Researcher: How does a nanobody grip a surface where oily side chains sit among acids and amides, which need new hydrogen-bond partners once water is displaced? The target is an FeS cluster biogenesis domain-containing protein.

Target sequence: MKYLIDAIMDIAKENPDGFTIELSTLLKVEKGFSIAYKETQNCFGVDGLEIVIEHAKRHGNVVGGWLNEDNNLFYFDSVKILEDEREAIRLGIENEQIAIFDLTNLRLIKL

Starting nanobody: QVQLVESGGGMVQPGGSLRLSCAASGFTVSEYGMSWVRRAPGKGPEWVSTINGVGGLTDYADSVKGRFTISRDNAKNTLYLQMNSLKPEDTALYYCAKQDNSGGFSLGYWGQGTQVTVSS

Structure prediction before any mutation:
């Protein structure tokens, strides 16, 4: 856990505009739809990342992150990657998301 | 319908203390990130403090660290800000805000604010 947290915090430092990575490889996820899970919403900092990693290991095995410039806190999400847009929209609604992200086309889909 | 009602503001001398309350309805406070934001005269909004839902993680703007404490009472669905060692520069209208799932302030769900004035 500590080494994984340190590695992801390093990625976050280099990617304030946002990143989406698969936990097993730490490689960027570049295709599909990213849907955040409600259970770990608004997690920030190292302690928030630990919560997100534990959730992601048991769910989608993918972590997203971004810097909130309004408060300068780095936020993390446990996310699910889906290839089908209809299922992604359904899951986003189920998780009460305002939007989901299309990684393939780099566009936000408002729900 | 989401509603947030701030209270507990008032006039206080420098070095004094106040506790602000934010009564929430229409959602469960403990499931979301909640923040205090303030707006001083002639200035834009300034983030003060945040408490997240899961884990109850907190953080503060540097200008208030060590003096202010954010907390919540889940049974009362209420957010608090304990403000100690108040300074004239803390004078502002204080709002509570619900964070949305994208981690930003829930700018559509601010209360009316409660005025804090720190003056001799």
């Amino acid at each position: 856990m500590k080494y994984l947290i340190d590695a992801i915090m390093d990625i976050a430092k280099e990617n304030p505009d946002g990143f989406t990575i698969e936990l097993s490889t730490l490689l960027k996820v570049e295709k599909g739809f990213s849907i955040a899970y409600k259970e770990t919403q608004n997690c920030f900092g190292v302690d928030g990342l630990e919560i997100v990693i534990e959730h992601a290991k048991r769910h989608g095995n993918v972590v997203g992150g971004w810097l909130n410039e309004d408060n300068n806190l780095f936020y993390f999400d446990s996310v699910k990657i889906l290839e089908d847009e209809r299922e992604a929209i359904r899951l986003g609604i189920e998780n009460e998301q305002i939007a989901i992200f299309d990684l393939t086309n780099l566009r936000l889909i408002k729900l | 319908q989401v509603q947030l009602v701030e209270s507990g503001g008032g006039m206080v001398q420098p070095g004094g203390s106040l506790r602000l309350s934010c009564a929430a309805s229409g959602f469960t406070v403990s499931e979301y990130g909640m923040s205090w934001v303030r707006r001083a005269p002639g200035k834009g909004p300034e983030w003060v403090s945040t408490i997240n839902g899961v884990g109850g993680l907190t953080d503060y703007a540097d200008s208030v660290k060590g003096r202010f404490t954010i907390s919540r009472d889940n049974a009362k669905n209420t957010l608090y800000l304990q403000m100690n060692s108040l300074k004239p520069e803390d004078t502002a209208l204080y709002y509570c805000a619900k964070q949305d799932n994208s981690g930003g302030f829930s700018l559509g769900y601010w209360g009316q604010g409660t005025q804090v004035t720190v003056s001799s």

Modeller: Every structure and outcome here is computed, and none comes from measurement. Initially, CDR1 meets target K38, Q41, N42 and E96, CDR2 covers target F44, and CDR3 reaches target D70, Y75 and I98. Numbering runs sequentially along each chain, without an antibody scheme. Each round mutates the parent, the best nanobody so far.

Researcher: What comes of Y to I at position 32, N to S at 52 and D to A at 100, one in each CDR?

Modeller: The calculation strongly disfavors them. In the parent, Y32 hydrogen-bonds to target E96, N52 to the backbone of target N42, and D100 rests against target I98. The variant has no reliable pose to show what replaces these contacts.

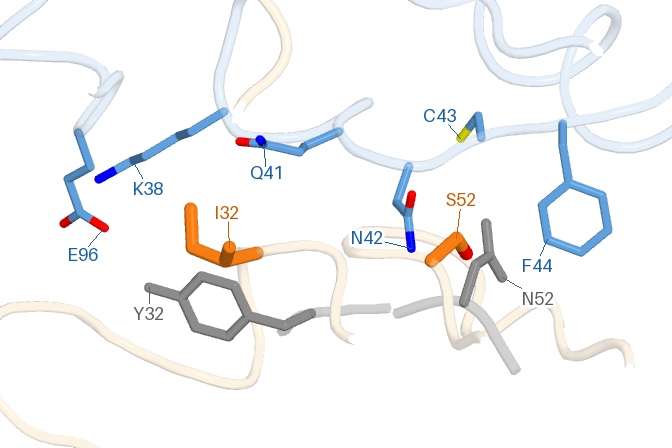
N to S at position 52 and Y to I at 32 near target N42 and E96, with old side chains gray, new ones orange and target residues blue. Dashes in these pictures mark polar contacts in a single prediction; some don't hold up in repeat predictions, and the text doesn't count them.

Researcher: And Y to W at position 32, with L to N at 57 in CDR2?

Modeller: Also heavily disfavored, with no dependable placement. Binder L57 lies against target F44 and D47, where a polar amide may cover the ring poorly. Tryptophan also lacks the hydroxyl that binder Y32 offers target E96.

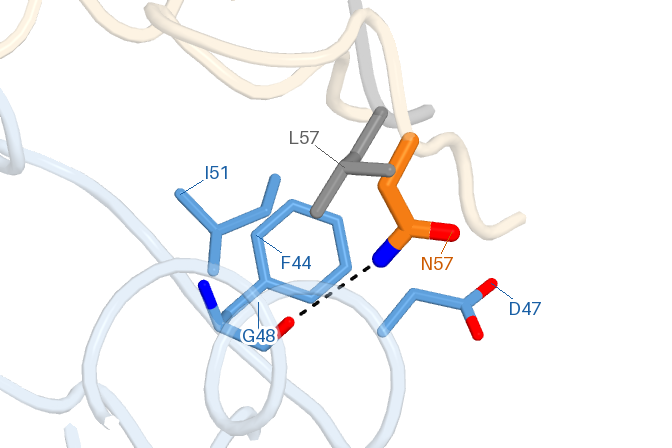
L to N at position 57, beside target F44 and D47.

Researcher: What about G to A at position 55 in CDR2, plus Q to I at 99 and S to T at 102 in CDR3?

Modeller: This round is sharply disfavored, and its pose is uncertain. Binder G55 and S102 only graze the target, while Q99 hydrogen-bonds to target Y75, which isoleucine's side chain cannot do.

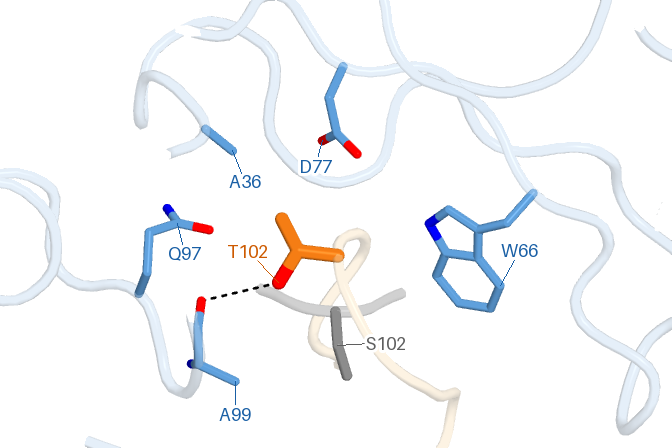
S to T at position 102, near target W66 and Q97.

Researcher: Take E to H at position 31 in CDR1, N to Y at 52 and Q to H at 99.

Modeller: They are strongly disfavored, leaving no credible complex. The acid pairing binder position 31 with target K38 disappears, and tyrosine may be too bulky where binder N52 fits against target N42 and F44.

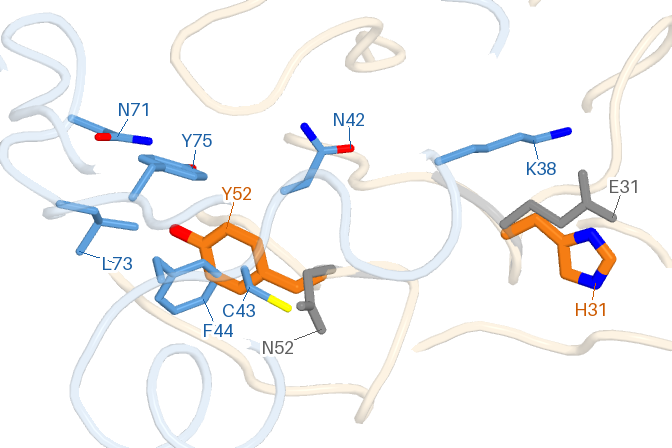
E to H at position 31 and N to Y at 52, overlaid on the parent's pose near target K38 and F44.

Researcher: Suppose E to H at position 31 comes with L to I at 57 and D to H at 100.

Modeller: The calculation disfavors that by a wide margin. These positions contact target K38, F44 and I98 respectively in the parent, but without a trustworthy new pose the cause stays open.

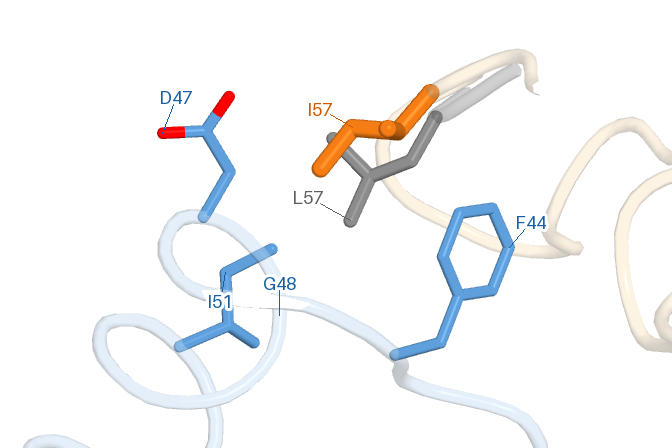
L to I at position 57, overlaid on the parent's pose beside target F44 and D47.

Researcher: How about L to I at position 57, with Q to E at 99 and N to H at 101 in CDR3?

Modeller: That combination is favored and becomes the parent. Binder I57 preserves the packing against target F44 and D47. Binder E99 keeps the hydrogen bond to target Y75 and adds one to N42. Where binder N101 merely brushed the surface, histidine packs against and hydrogen-bonds to target Q41 and E96. This richer polar network plausibly outweighs two lost contacts, binder Y32 with target E96 and binder D59 with target F44.

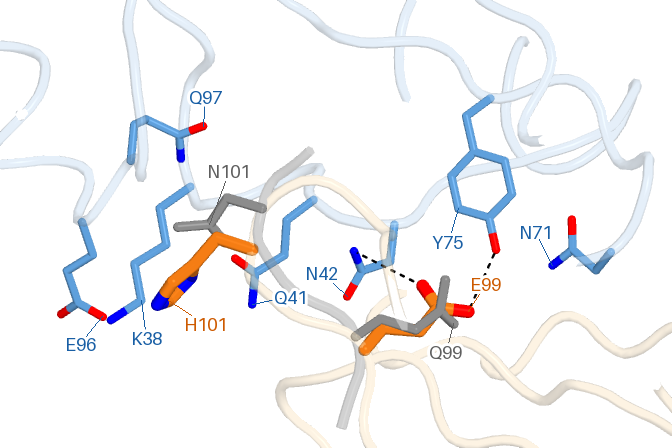
N to H at position 101 and Q to E at 99, among target Q41, N42, Y75 and E96.

Researcher: What follows from T to I at position 58 in CDR2, with D to A at 100 and F to V at 105 in CDR3?

Modeller: They are heavily disfavored, and no clear pose emerges. Binder T58 hardly meets the target, but D100 leans on target I98 and F105 on target D70 and N71. Smaller side chains may leave those surfaces uncovered.

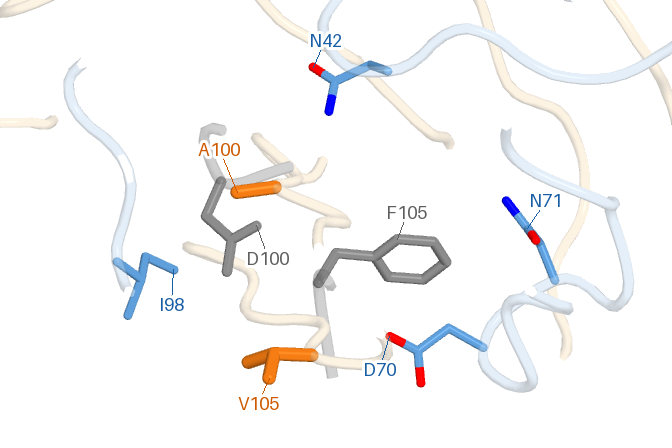
F to V at position 105 and D to A at 100, overlaid on the parent's pose near target D70 and I98.

Researcher: And N to V at position 52 with I to T at 57?

Modeller: The pair is strongly disfavored, with placement unresolved. Valine cannot reproduce asparagine's hydrogen bond to the backbone of target N42, and threonine offers target F44 less nonpolar surface.

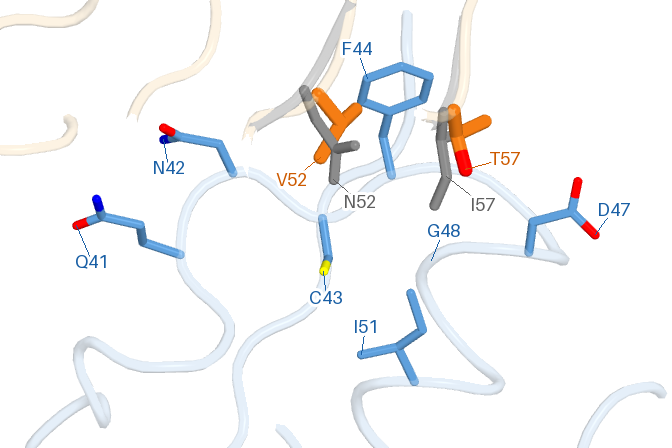
N to V at position 52 and I to T at 57, overlaid on the parent's pose near target N42 and F44.

Researcher: Within CDR3, what about E to R at position 99 and G to L at 103?

Modeller: The calculation sharply disfavors them and settles on no pose. Arginine puts a longer, oppositely charged group where glutamate bonds to target N42 and Y75. Leucine may hinder the backbone hydrogen bond between binder G103 and target N68.

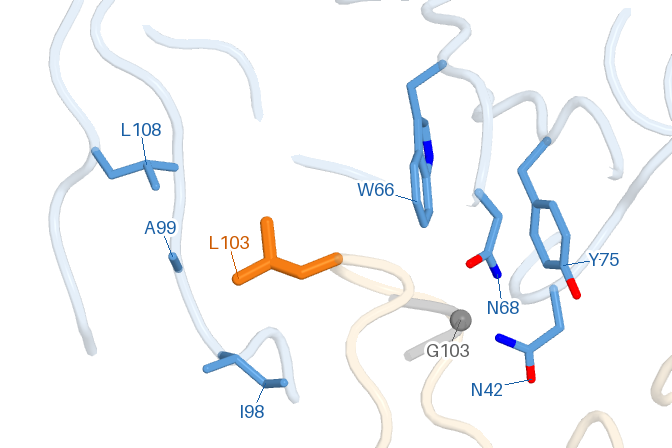
G to L at position 103, overlaid on the parent's pose near target W66 and N68.

Researcher: Consider I to V at position 57 and S to K at 106 in CDR3.

Modeller: These are greatly disfavored, without a convincing pose. Valine trims the side chain covering target F44, and lysine removes the serine hydroxyl that bonds to target D70. A complementary charge is apparently not enough.

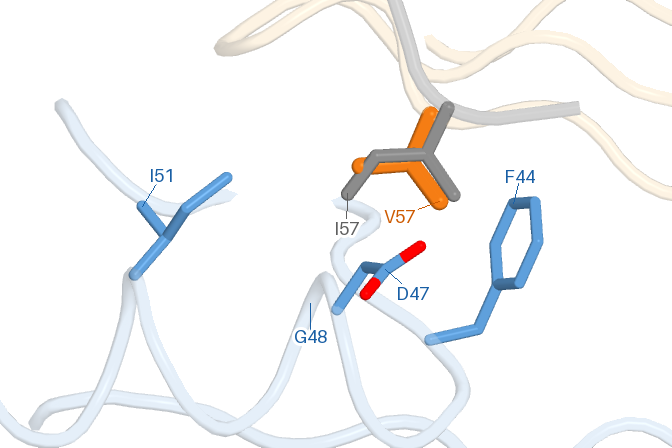
I to V at position 57, beside target F44 and D47.

Researcher: What of E to K at position 31, Y to F at 32 and E to M at 99?

Modeller: Again strongly disfavored, with the arrangement uncertain. Binder E31 and Y32 both touch target Q41, and methionine is a poor substitute for glutamate's hydrogen bonds to target N42 and Y75. Any of the three could matter.

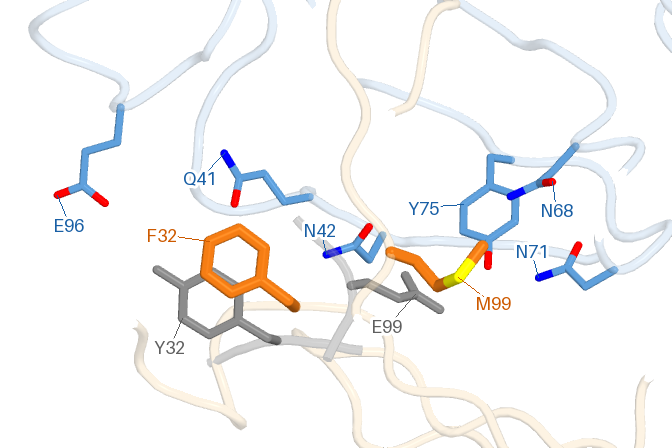
E to M at position 99 and Y to F at 32, near target Q41, N42 and Y75.

Researcher: And G to S at position 103 with F to P at 105?

Modeller: That round is plainly disfavored. Binder position 103 loses its backbone bond to target N68 and only skims Q97 and A99. Proline rests on target W66, giving up phenylalanine's contacts with D70 and N71. Both mutations restrict the backbone, which may reshape the loop.

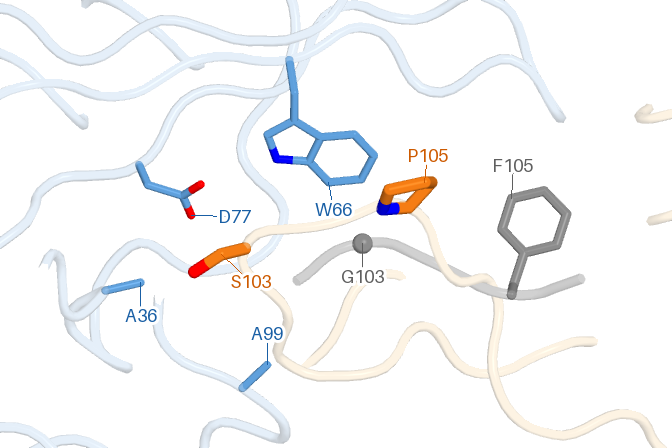
G to S at position 103 and F to P at 105 near target W66 and A99, with the parent overlaid on the new pose.

Researcher: What about G to Y at position 55 and G to Y at 108 in CDR3?

Modeller: The calculation favors this pair, making it the new parent. The glycines contributed little contact. Now binder Y55 lies against target C43 and I51 and hydrogen-bonds to the E39 backbone, while binder Y108 bonds to target N68 and D70. A ring tipped with a hydroxyl seems suited to this mixed surface, though neither mutation is tested alone.

The pose also shifts. Binder Y32 regains target E96, and binder N52 and H101 gain backbone-mediated bonds with target Q41, while CDR1 loses contacts with target Q41 and N42.

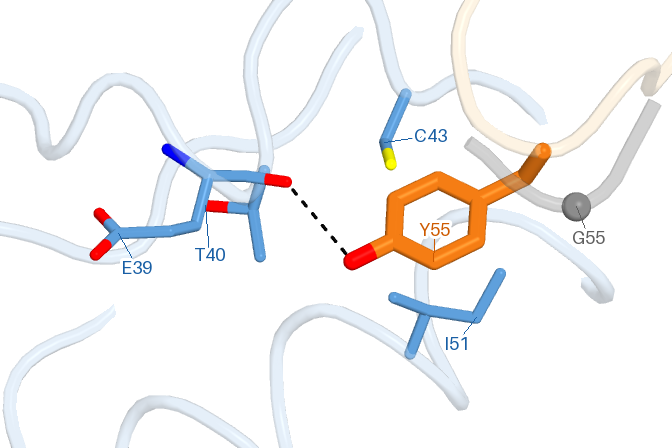
G to Y at position 55, beside target E39, C43 and I51.

Researcher: How do Y to S at position 55, G to R at 104 in CDR3 and Y to F at 108 fare?

Modeller: They are heavily disfavored and yield no reliable pose. Serine lacks the ring covering target C43 and I51, and phenylalanine lacks the hydroxyl for target N68 and D70. Arginine may crowd target W66, which glycine just grazes.

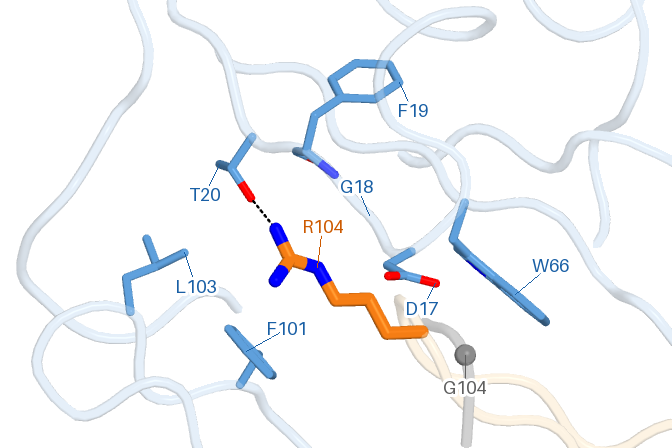
G to R at position 104, with target D17, F19 and W66.

Researcher: And G to Y at position 33 in CDR1, with H to V at 101?

Modeller: Disfavored by a large margin, with no dependable structure. Tyrosine may not fit beside target N42, and valine removes the ring that now lies against target W66 and Y75.

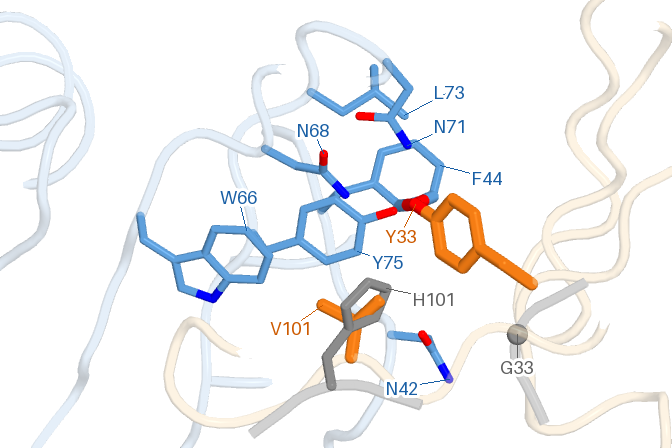
H to V at position 101 and G to Y at 33, near target N42, W66 and Y75.

Researcher: What happens with Y to F at position 55 and H to S at 101?

Modeller: The calculation strongly disfavors them. Phenylalanine still covers target C43 and I51 but loses the bond to the E39 backbone. Serine gives up histidine's packing against target W66 and Y75. Binder Y32 and S102 lose contacts too, suggesting that the disturbance spreads.

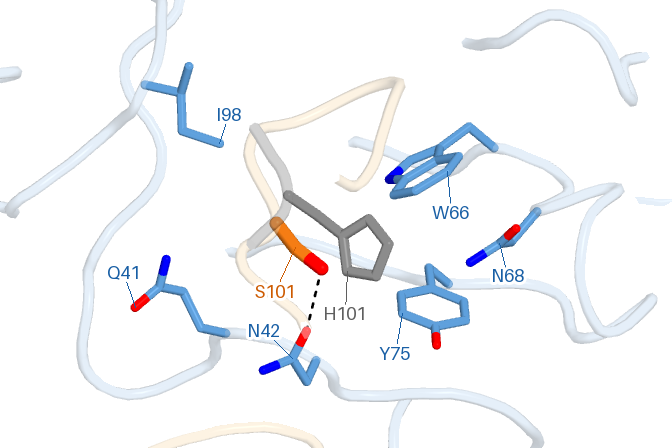
H to S at position 101, near target Q41, W66 and Y75.

Researcher: And G to V at position 103 with Y to K at 108?

Modeller: These are sharply disfavored. Lysine makes a salt bridge with target D70, replacing tyrosine's bonds to both N68 and D70. Valine touches target A36, but the backbone bond to W66 is gone. CDR1 recovers some contacts, while binder H101 leaves target W66 and Y75, probably a poor trade.

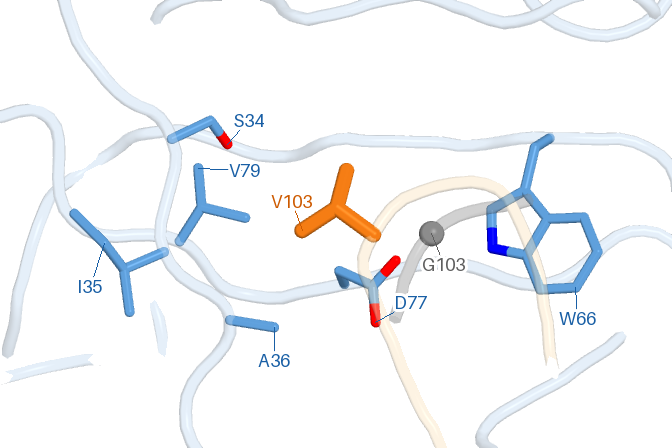
G to V at position 103, near target A36 and W66.

Researcher: Which design comes out best overall?

Modeller: The one carrying Y55, I57, E99, H101 and Y108, which the calculation strongly favors over the start, with a confidently predicted interface.

Its sequence: QVQLVESGGGMVQPGGSLRLSCAASGFTVSEYGMSWVRRAPGKGPEWVSTINGVYGITDYADSVKGRFTISRDNAKNTLYLQMNSLKPEDTALYYCAKEDHSGGFSLYYWGQGTQVTVSS

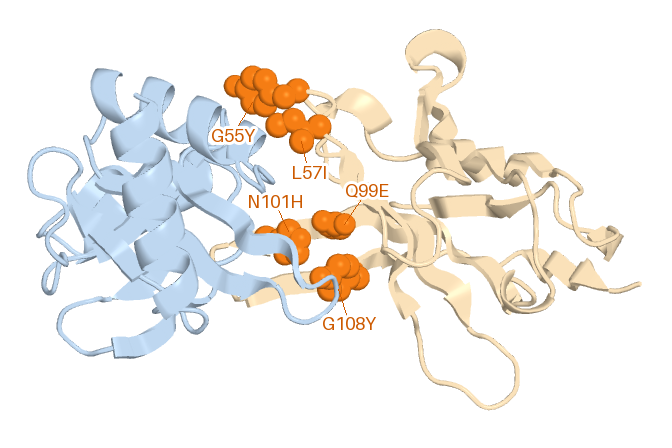
The whole final complex, with the target pale blue, the binder pale orange and side chains differing from the start as orange spheres.

Researcher: So what does this target want from a binder?

Modeller: The predictions favor packing combined with hydrogen bonds. In CDR2, that means tyrosine at 55 for target E39, C43 and I51, a small amide at 52 for the target backbone, and an aliphatic side chain such as isoleucine at 57 over target F44. In CDR3, it means an acceptor at 99 for target Y75, histidine at 101 against target W66 and Y75, and tyrosine at 108 for target N68 and D70. Binder D100, S102, F105 and L107 surround target I98, while binder Y32 bonds to target E96 and framework W47 covers target N71 and L73.

The predictions disfavor variants that strip those hydroxyls, shrink position 57 or 101, replace glycine at 103, or introduce lysine or arginine into CDR3. Because the mutations come in groups, each preference remains an inference.